# Fitting a helical minibinder to FliS

The helical surface of FliS, a flagellar secretion chaperone from Gammaproteobacteria, mixes nonpolar side chains with charged and polar ones. A binder has to cover the greasy patches while leaving the neighbouring charges either paired or in water. Here a 70-residue minibinder meets that problem.

Target sequence: MTRKGALQQYRQIGAQSAVTGANPHRLIQMLLEGVLEKIAVAKGAMARNDVTQKCTHISGAINIVDGLQSSLNHDQGGEIAANLDRLYDYVVRRLLEANLYNDGAMLEEVTYLLNEVKKGWDAISTAHSPMAYESSGTASIPPTSSR

Starting binder: DEESRAKRRAITRIILELTEYLQENPEEEPDDEKKKIKKFIERLLKALKKGDITVEELLELIKEFFAIFA

Modelled complex:
């Protein structure tokens, strides 16, 4: 397992999003979906005593959380960025503990916490309405939803 | 800050690697080395929870790690 590989995956996602025009809000949604998926796979592997798959997917989940944490805008995010930063620190610790003790309930706790973050993130998009077109990008290519 | 975050990432990676090492070679009766490794991991987890990891604490953790395999 190499840290370089996980970091390259985050960089590849960022580059692909810039090329495809995916907005930053959607990128965070994809990261949250990805970490939840890796935790689910790790939980199944843990139940089967598949150490290699469990550790691989726990490590992958932590890599994604690290990316979410590194993406926080502390300069403009204020208190919410600080609160998310502390939450992500806890999530990483809990994943490490779940991995060490083979404790599926700790994985369920992390899943719950990340789902609550995802609900809040998704609601921001819903509360703004899909009026990214109100930013008056082009009607034909709405990647101008840079908001 | 960024330096503190880098220290936490380094400790996280050590815990991940040691946990996998400990669990890939299971023994019904863990030997002395594996017991030391598990306690070291638990100490690293406590350091992460504490939050403010000094350079001296990090160095001592590194020395303890090497002592396990000496």
């Amino acid at each position: 397992m190499t840290r370089k590989g996980a970091l390259q995956q985050y960089r590849q996602i960022g580059a692909q999003s810039a090329v495809t025009g995916a907005n930053p809000h959607r990128l965070i949604q994809m990261l949250l979906e990805g970490v939840l998926e890796k935790i689910a796979v790790a939980k199944g592997a843990m139940a089967r005593n598949d150490v290699t798959q469990k550790c691989t997917h726990i490590s992958g989940a932590i890599n994604i959380v690290d990316g979410l944490q590194s993406s926080l805008n502390h300069d403009q995010g204020g208190e919410i960025a600080a609160n998310l930063d502390r939450l992500y620190d806890y999530v990483v610790r809990r994943l490490l503990e779940a991995n060490l003790y083979n404790d599926g309930a700790m994985l369920e706790e992390v899943t719950y916490l990340l789902n609550e973050v995802k609900k809040g993130w998704d609601a921001i998009s819903t509360a703004h309405s899909p009026m990214a077109y109100e930013s008056s990008g082009t009607a034909s290519i709405p990647p101008t939803s840079s908001r | 800050d960024e330096e503190s975050r880098a220290k936490r990432r380094a400790i996280t990676r050590i815990i991940l690697e040691l946990t996998e090492y400990l669990q890939e070679n299971p023994e019904e009766e863990p030997d002395d080395e594996k017991k030391k490794i598990k306690k070291f991991i638990e100490r690293l987890l406590k350091a992460l929870k504490k939050g403010d990891i000094t350079v001296e604490e990090l160095l001592e953790l590194i020395k303890e790690f090497f002592a396990i395999f000496a």

All structures and binding effects below are computed, not measured. Each mutant is made from, and compared with, the incumbent, meaning the best design so far. Target residues are marked as belonging to FliS; all others are the binder's.

## Leu45Ile/Lys49Asp

Is this mutant worth synthesizing for tighter binding?

Prediction: Yes, likely worth it, by a large margin. Lys49, in the loop after helix 2, lies against FliS Arg93, a like charge. Asp49 keeps the contact and adds a salt bridge. On helix 2, Ile45 retains leucine's contacts with FliS Leu96 and Glu97 and also reaches that arginine. Charge pairing is a plausible cause, though neither mutation is tested alone. Both carry forward.

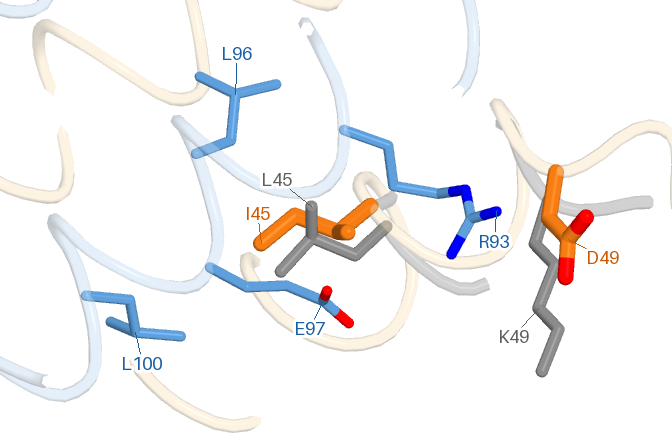
Leu45Ile/Lys49Asp beside FliS Arg93, Leu96 and Glu97, with old side chains gray, new ones orange and target residues blue. Only one of the repeated predictions is pictured each time, with dashes for its possible hydrogen bonds; the text goes by what most predictions agree on, which may be fewer bonds.

## Ile15Gln/Ile45Pro

How does this pair rate as a modification?

Prediction: Very harmful, most likely. Both isoleucines touch FliS Leu96 in the incumbent, but the mutant cannot be placed reliably, so its contacts are unknown. Glutamine puts a polar group at a nonpolar contact, and proline, lacking a backbone NH, may disrupt helix 2.

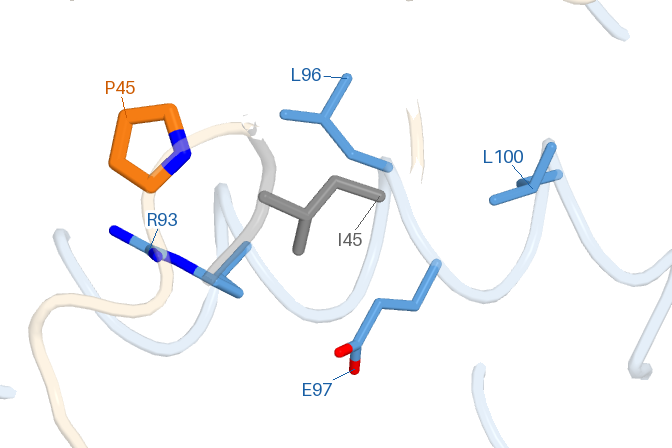
Ile45Pro with FliS Arg93, Leu96, Glu97 and Leu100.

## Thr12Ile/Glu20Tyr

Does this mutant improve binding?

Prediction: Yes, an improvement. On helix 1, Thr12 touches FliS Ile62 and Leu96, whereas Ile12 meets FliS Val92 and Leu96. Glu20 touches only FliS Cys55; Tyr20 also covers FliS Val51 and Thr52, hydrogen-bonding to the latter. Together they probably bury more nonpolar surface. This becomes the incumbent.

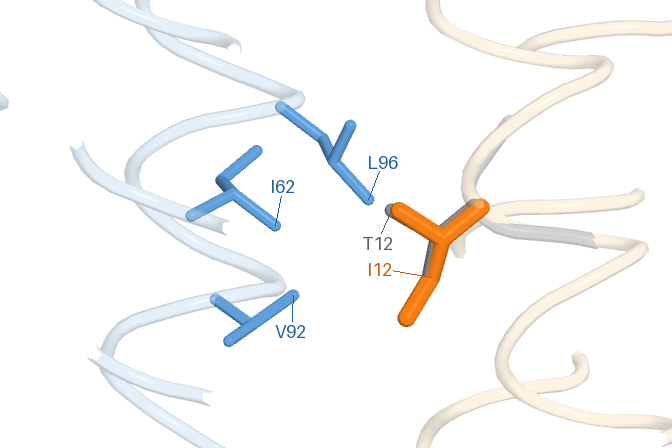
Thr12Ile with FliS Ile62, Val92 and Leu96.

## Arg9Trp/Ala70Trp

Where does this mutant land relative to the incumbent?

Prediction: Far below it. Arg9, on helix 1, forms a salt bridge with FliS Asp66 and a hydrogen bond to FliS Ser70. Trp9 rests against FliS Ile62, Asn63 and Asp66 but makes neither bond. At the C-terminus, Trp70 loses alanine's contact with FliS Ala123. The binder shifts, perhaps to accommodate the bulk.

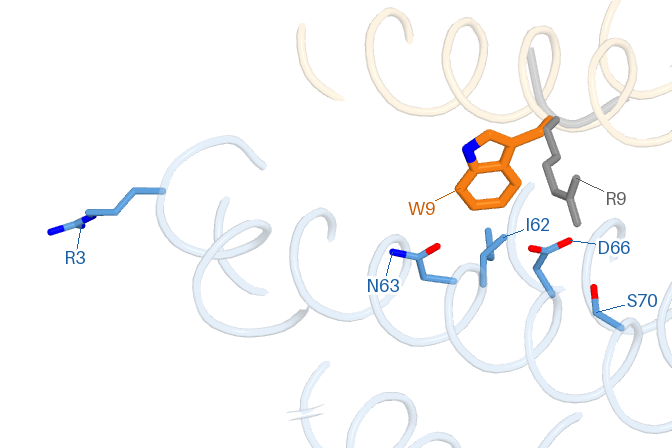
Arg9Trp with FliS Ile62, Asn63, Asp66 and Ser70.

## Arg9Lys/Ile62Tyr

What effect do these mutations have on binding?

Prediction: Unfavourable; binding suffers. Lys9 preserves the bridge to FliS Asp66 but not the bond to FliS Ser70. The binder's Ile62, on helix 3, nestles among FliS Ile80, Asn83, Leu84 and Leu87. Tyr62 holds none of them and the binder moves, suggesting that the ring does not fit there.

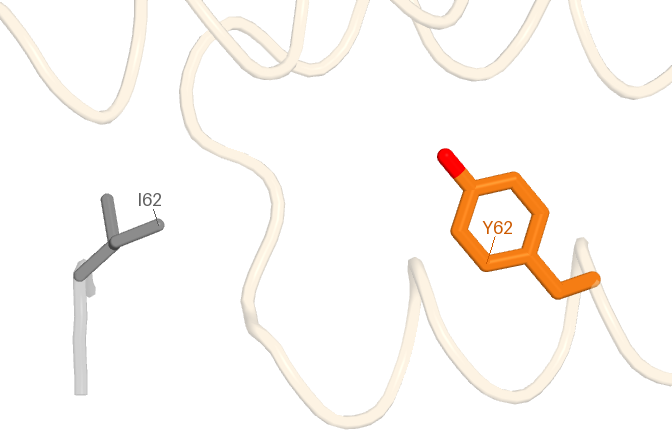
Ile62Tyr, with the old binder laid onto the new pose and no target residue near enough to draw.

## Ile62Leu/Phe65Ile

If the budget covers only mutants that improve binding, does this one qualify?

Prediction: It doesn't; binding goes down. Leu62 loses the patch around FliS Leu84, and Ile65 loses phenylalanine's contact with FliS Ile80. Val55 and Leu58, also on helix 3, give up contacts too. Both replacements are hydrophobic, so shape and size seem to matter beyond greasiness.

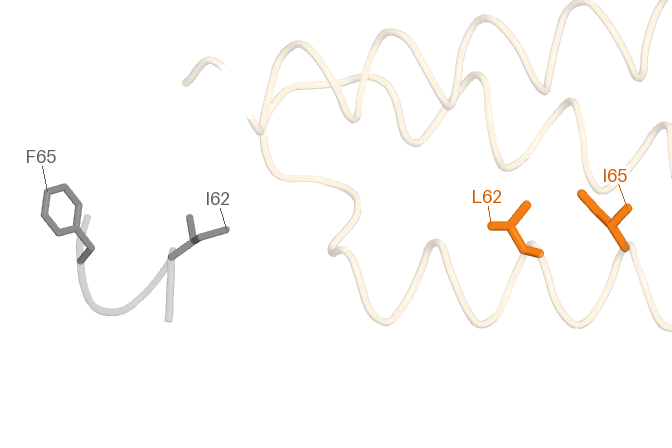
Ile62Leu/Phe65Ile, with the old binder overlaid on the new pose and no target residue in range.

## Arg8Asn/Phe69Tyr

Would this mutant be worth making for tighter binding?

Prediction: No, it probably binds far worse. On helix 1, the short, neutral Asn8 cannot replace arginine's salt bridge to FliS Asp89. Near the end of helix 3, Phe69 touches FliS Ile124, His128 and Met131, while Tyr69 has no lasting contact in the shifted complex. Burying its hydroxyl may be costly, but either mutation could be responsible.

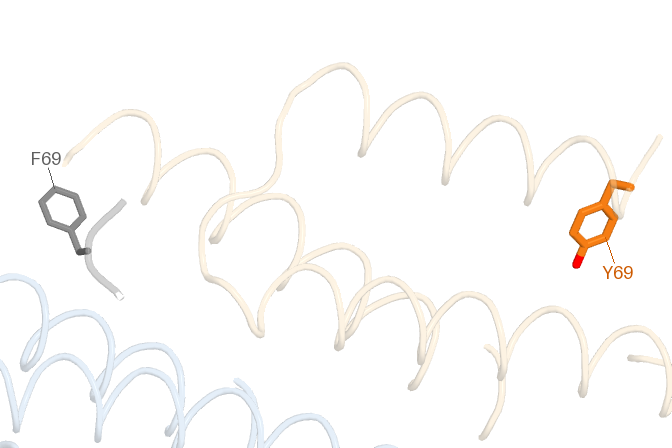
Phe69Tyr, with the old binder superimposed on the new pose and no target residue close enough to show.

## Arg8Tyr/Leu59Lys

How should this modification be rated?

Prediction: Harmful, most likely. Tyr8 trades the salt bridge with FliS Asp89 for a hydrogen bond. Leu59, on helix 3, lies against FliS Tyr112 and Glu116. Lysine could in principle pair with that glutamate, yet Lys59 finds no stable partner and the binder is displaced.

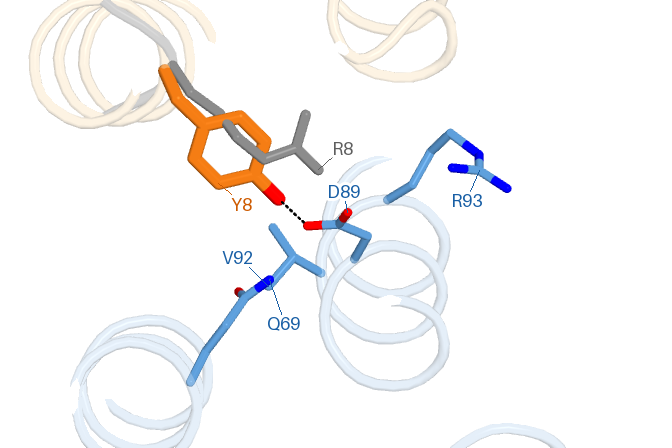
Arg8Tyr with FliS Gln69, Asp89, Val92 and Arg93.

## Arg8Tyr/Lys38Phe

Is this mutant an improvement in binding?

Prediction: No, a regression. On helix 2, Phe38 keeps lysine's contact with FliS Tyr101 and adds FliS Leu100. Tyr8 again offers FliS Asp89 only a hydrogen bond. The lost charge pair plausibly outweighs the extra nonpolar contact.

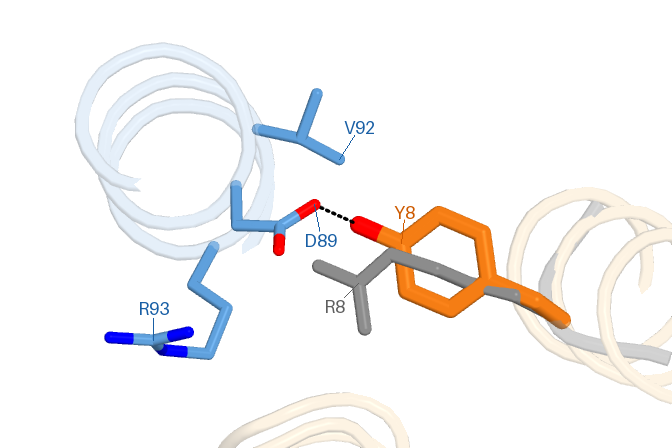
Arg8Tyr with FliS Asp89, Val92 and Arg93.

## Ile12Leu/Glu42Lys

Where does this pair stand against the incumbent?

Prediction: Far below it. Leu12 keeps FliS Val92 but loses FliS Leu96, which the β-branched threonine and isoleucine both reach. On helix 2, Lys42 still touches FliS Tyr101, but without glutamate's hydrogen bond. Either loss could contribute.

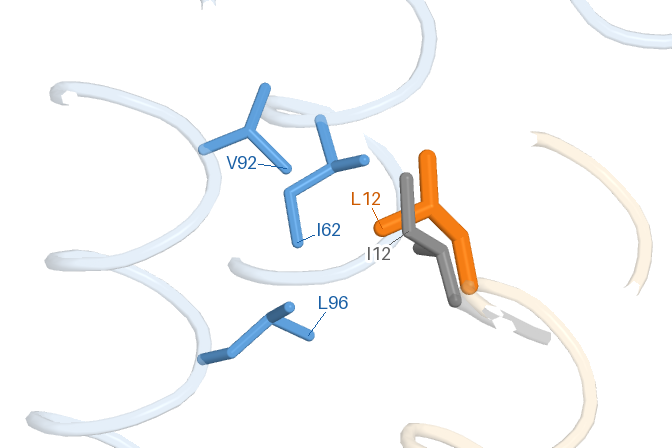
Ile12Leu with FliS Ile62, Val92 and Leu96.

## Ile12Glu/Ala70Asp

How do these mutations affect binding?

Prediction: Unfavourably; binding suffers. Glu12 also retains FliS Val92 and lets go of FliS Leu96, while Asp70 loses the contact with FliS Ala123. Carboxylates are expensive to strip of water, which probably makes them poor partners for these nonpolar spots.

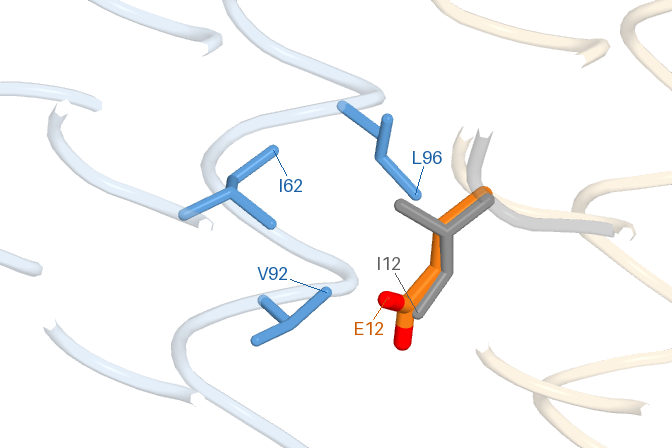
Ile12Glu with FliS Ile62, Val92 and Leu96.

## Glu2Pro/Phe65Trp

Does this mutant qualify for a budget reserved for improved binding?

Prediction: It doesn't; binding is about flat. Position 2, at the start of helix 1, has no persistent target contact in either form. Trp65 keeps FliS Ile80 and extends to FliS Ile124 and Met131. The contacts do not explain why the added coverage brings no gain. The incumbent stays.

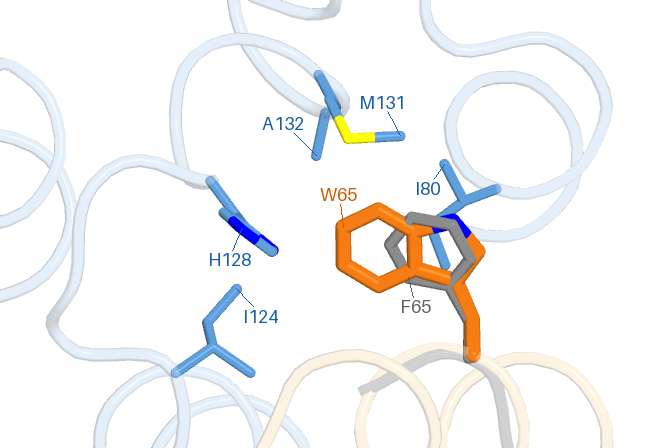
Phe65Trp with FliS Ile80, Ile124, His128 and Met131.

## Thr19Tyr/Phe66Met

Is this mutant worth synthesizing if the goal is higher affinity?

Prediction: No, it probably binds much worse. On helix 1, Tyr19 keeps threonine's partners, FliS Asn99 and Leu100, and adds contact with FliS Leu96, including a backbone hydrogen bond. However, the binder shifts, and Ile12 and Leu16 lose that leucine. On helix 3, Met66 gives up the ring's contacts with FliS Gly120, Trp121 and Ile124. Crowding on one helix may compound lost packing on the other.

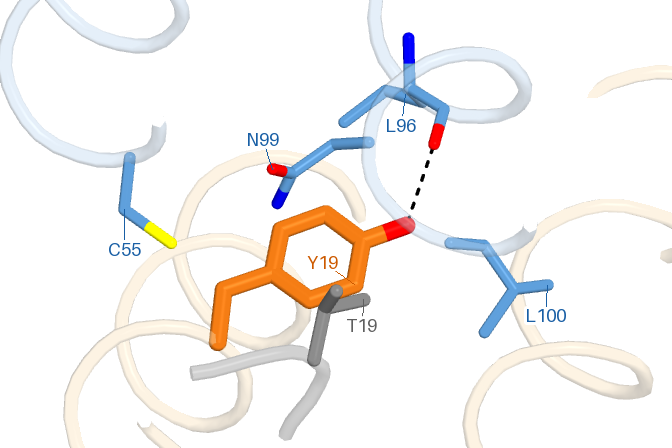
Thr19Tyr with FliS Cys55, Leu96, Asn99 and Leu100.

## Glu24Lys/Glu29Leu

What rating does this modification earn?

Prediction: Beneficial, most likely. Glu24, on helix 1, only grazes FliS Val51, whereas Lys24 donates a hydrogen bond to FliS Thr52. Loop position 29 has no regular partner as either residue. The new bond is the visible explanation, although an indirect effect of Leu29 remains possible. Both mutations are kept.

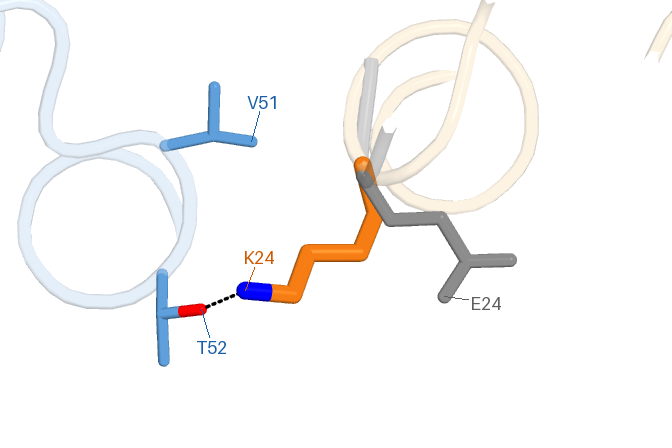
Glu24Lys with FliS Val51 and Thr52.

## Lys36Glu/Asp52Ile

Does this mutant bind better than the incumbent?

Prediction: No, it is a regression. Neither position 36, on helix 2, nor loop position 52 holds the target before or after, so contacts do not explain the result. Altered charge or loop conformation might be involved.

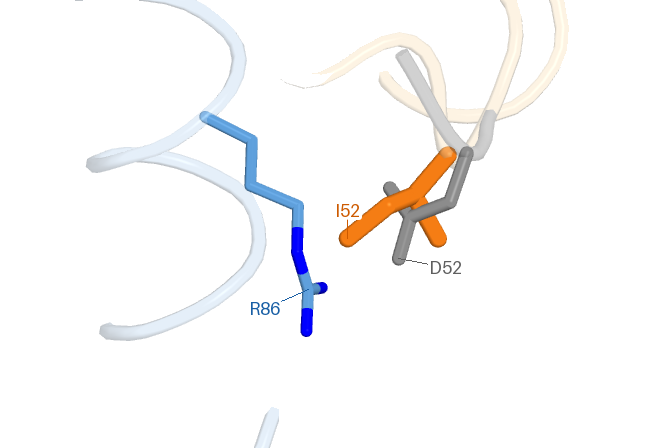
Asp52Ile with FliS Arg86.

## Asp31Glu/Leu59Ala

Where does this mutant fall in relation to the incumbent?

Prediction: Far below it. Position 31, on helix 2, stays out of the interface. Ala59 loses leucine's contacts with FliS Tyr112 and Glu116, and the binder moves. Taken with the Lys59 mutant, this suggests that a sizeable nonpolar side chain here helps seat helix 3.

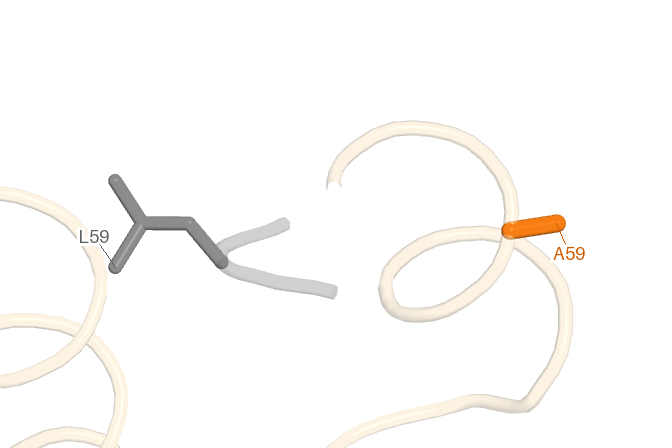
Leu59Ala, with the old binder laid over the new pose and no target residue within drawing distance.

## Asp52Glu/Ile62Leu

How is this pair's effect on binding best characterised?

Prediction: Strongly unfavourable; binding suffers badly. Glu52, like the aspartate, has no steady partner. Leu62 again loses FliS Ile80, Asn83, Leu84 and Leu87, and the binder repositions. The recurrence points to isoleucine's branching, though the loop mutation may contribute.

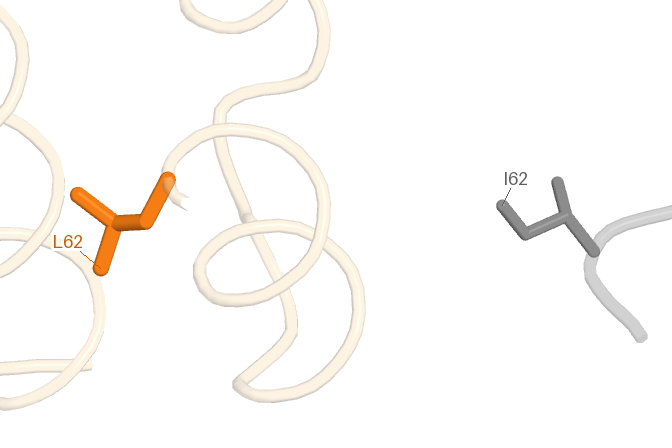
Ile62Leu, with the old binder overlaid on the new pose and no target residue near enough to appear.

## The resulting design and what FliS wants

The best design carries Thr12Ile/Glu20Tyr/Glu24Lys/Glu29Leu/Leu45Ile/Lys49Asp. It is predicted to bind far better than the start, with a confidently modelled interface.

Final sequence: DEESRAKRRAIIRIILELTYYLQKNPEELPDDEKKKIKKFIERLIKALDKGDITVEELLELIKEFFAIFA

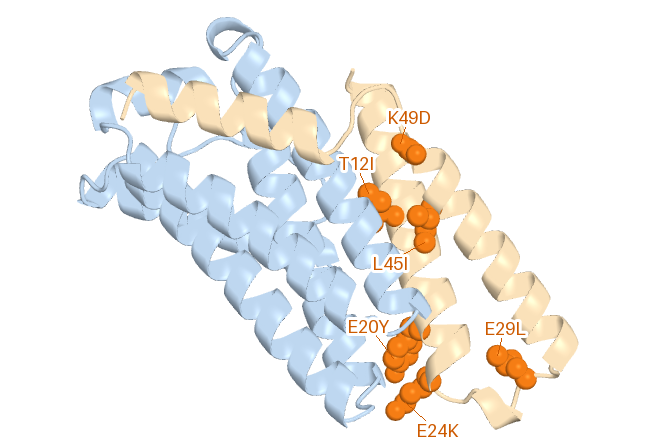
The final complex, with FliS pale blue, the binder pale orange and side chains that differ from the start as orange spheres.

Because the mutations come in pairs, preferences at single positions are inferences. The predictions favour nonpolar cover for the stretch of FliS from Val92 to Leu100, supplied by the binder's Ile12, Ile15, Leu16, Ile41 and Ile45, alongside a compact Thr19. On helix 3 they favour closely fitting aliphatic side chains at Leu59 and Ile62, and aromatic rings at Phe65, Phe66 and Phe69, with tryptophan apparently tolerated at 65.

Around these patches, they favour matched polar partners: Arg8 with FliS Asp89, Arg9 with FliS Asp66 and Ser70, Asp49 with FliS Arg93, Glu42 with FliS Tyr101, and Tyr20 and Lys24 with FliS Thr52.

They argue against proline within helix 2, replacing the arginines at 8 and 9, placing charges at nonpolar contacts, and reshaping the helix 3 anchors, even by a swap as modest as isoleucine to leucine.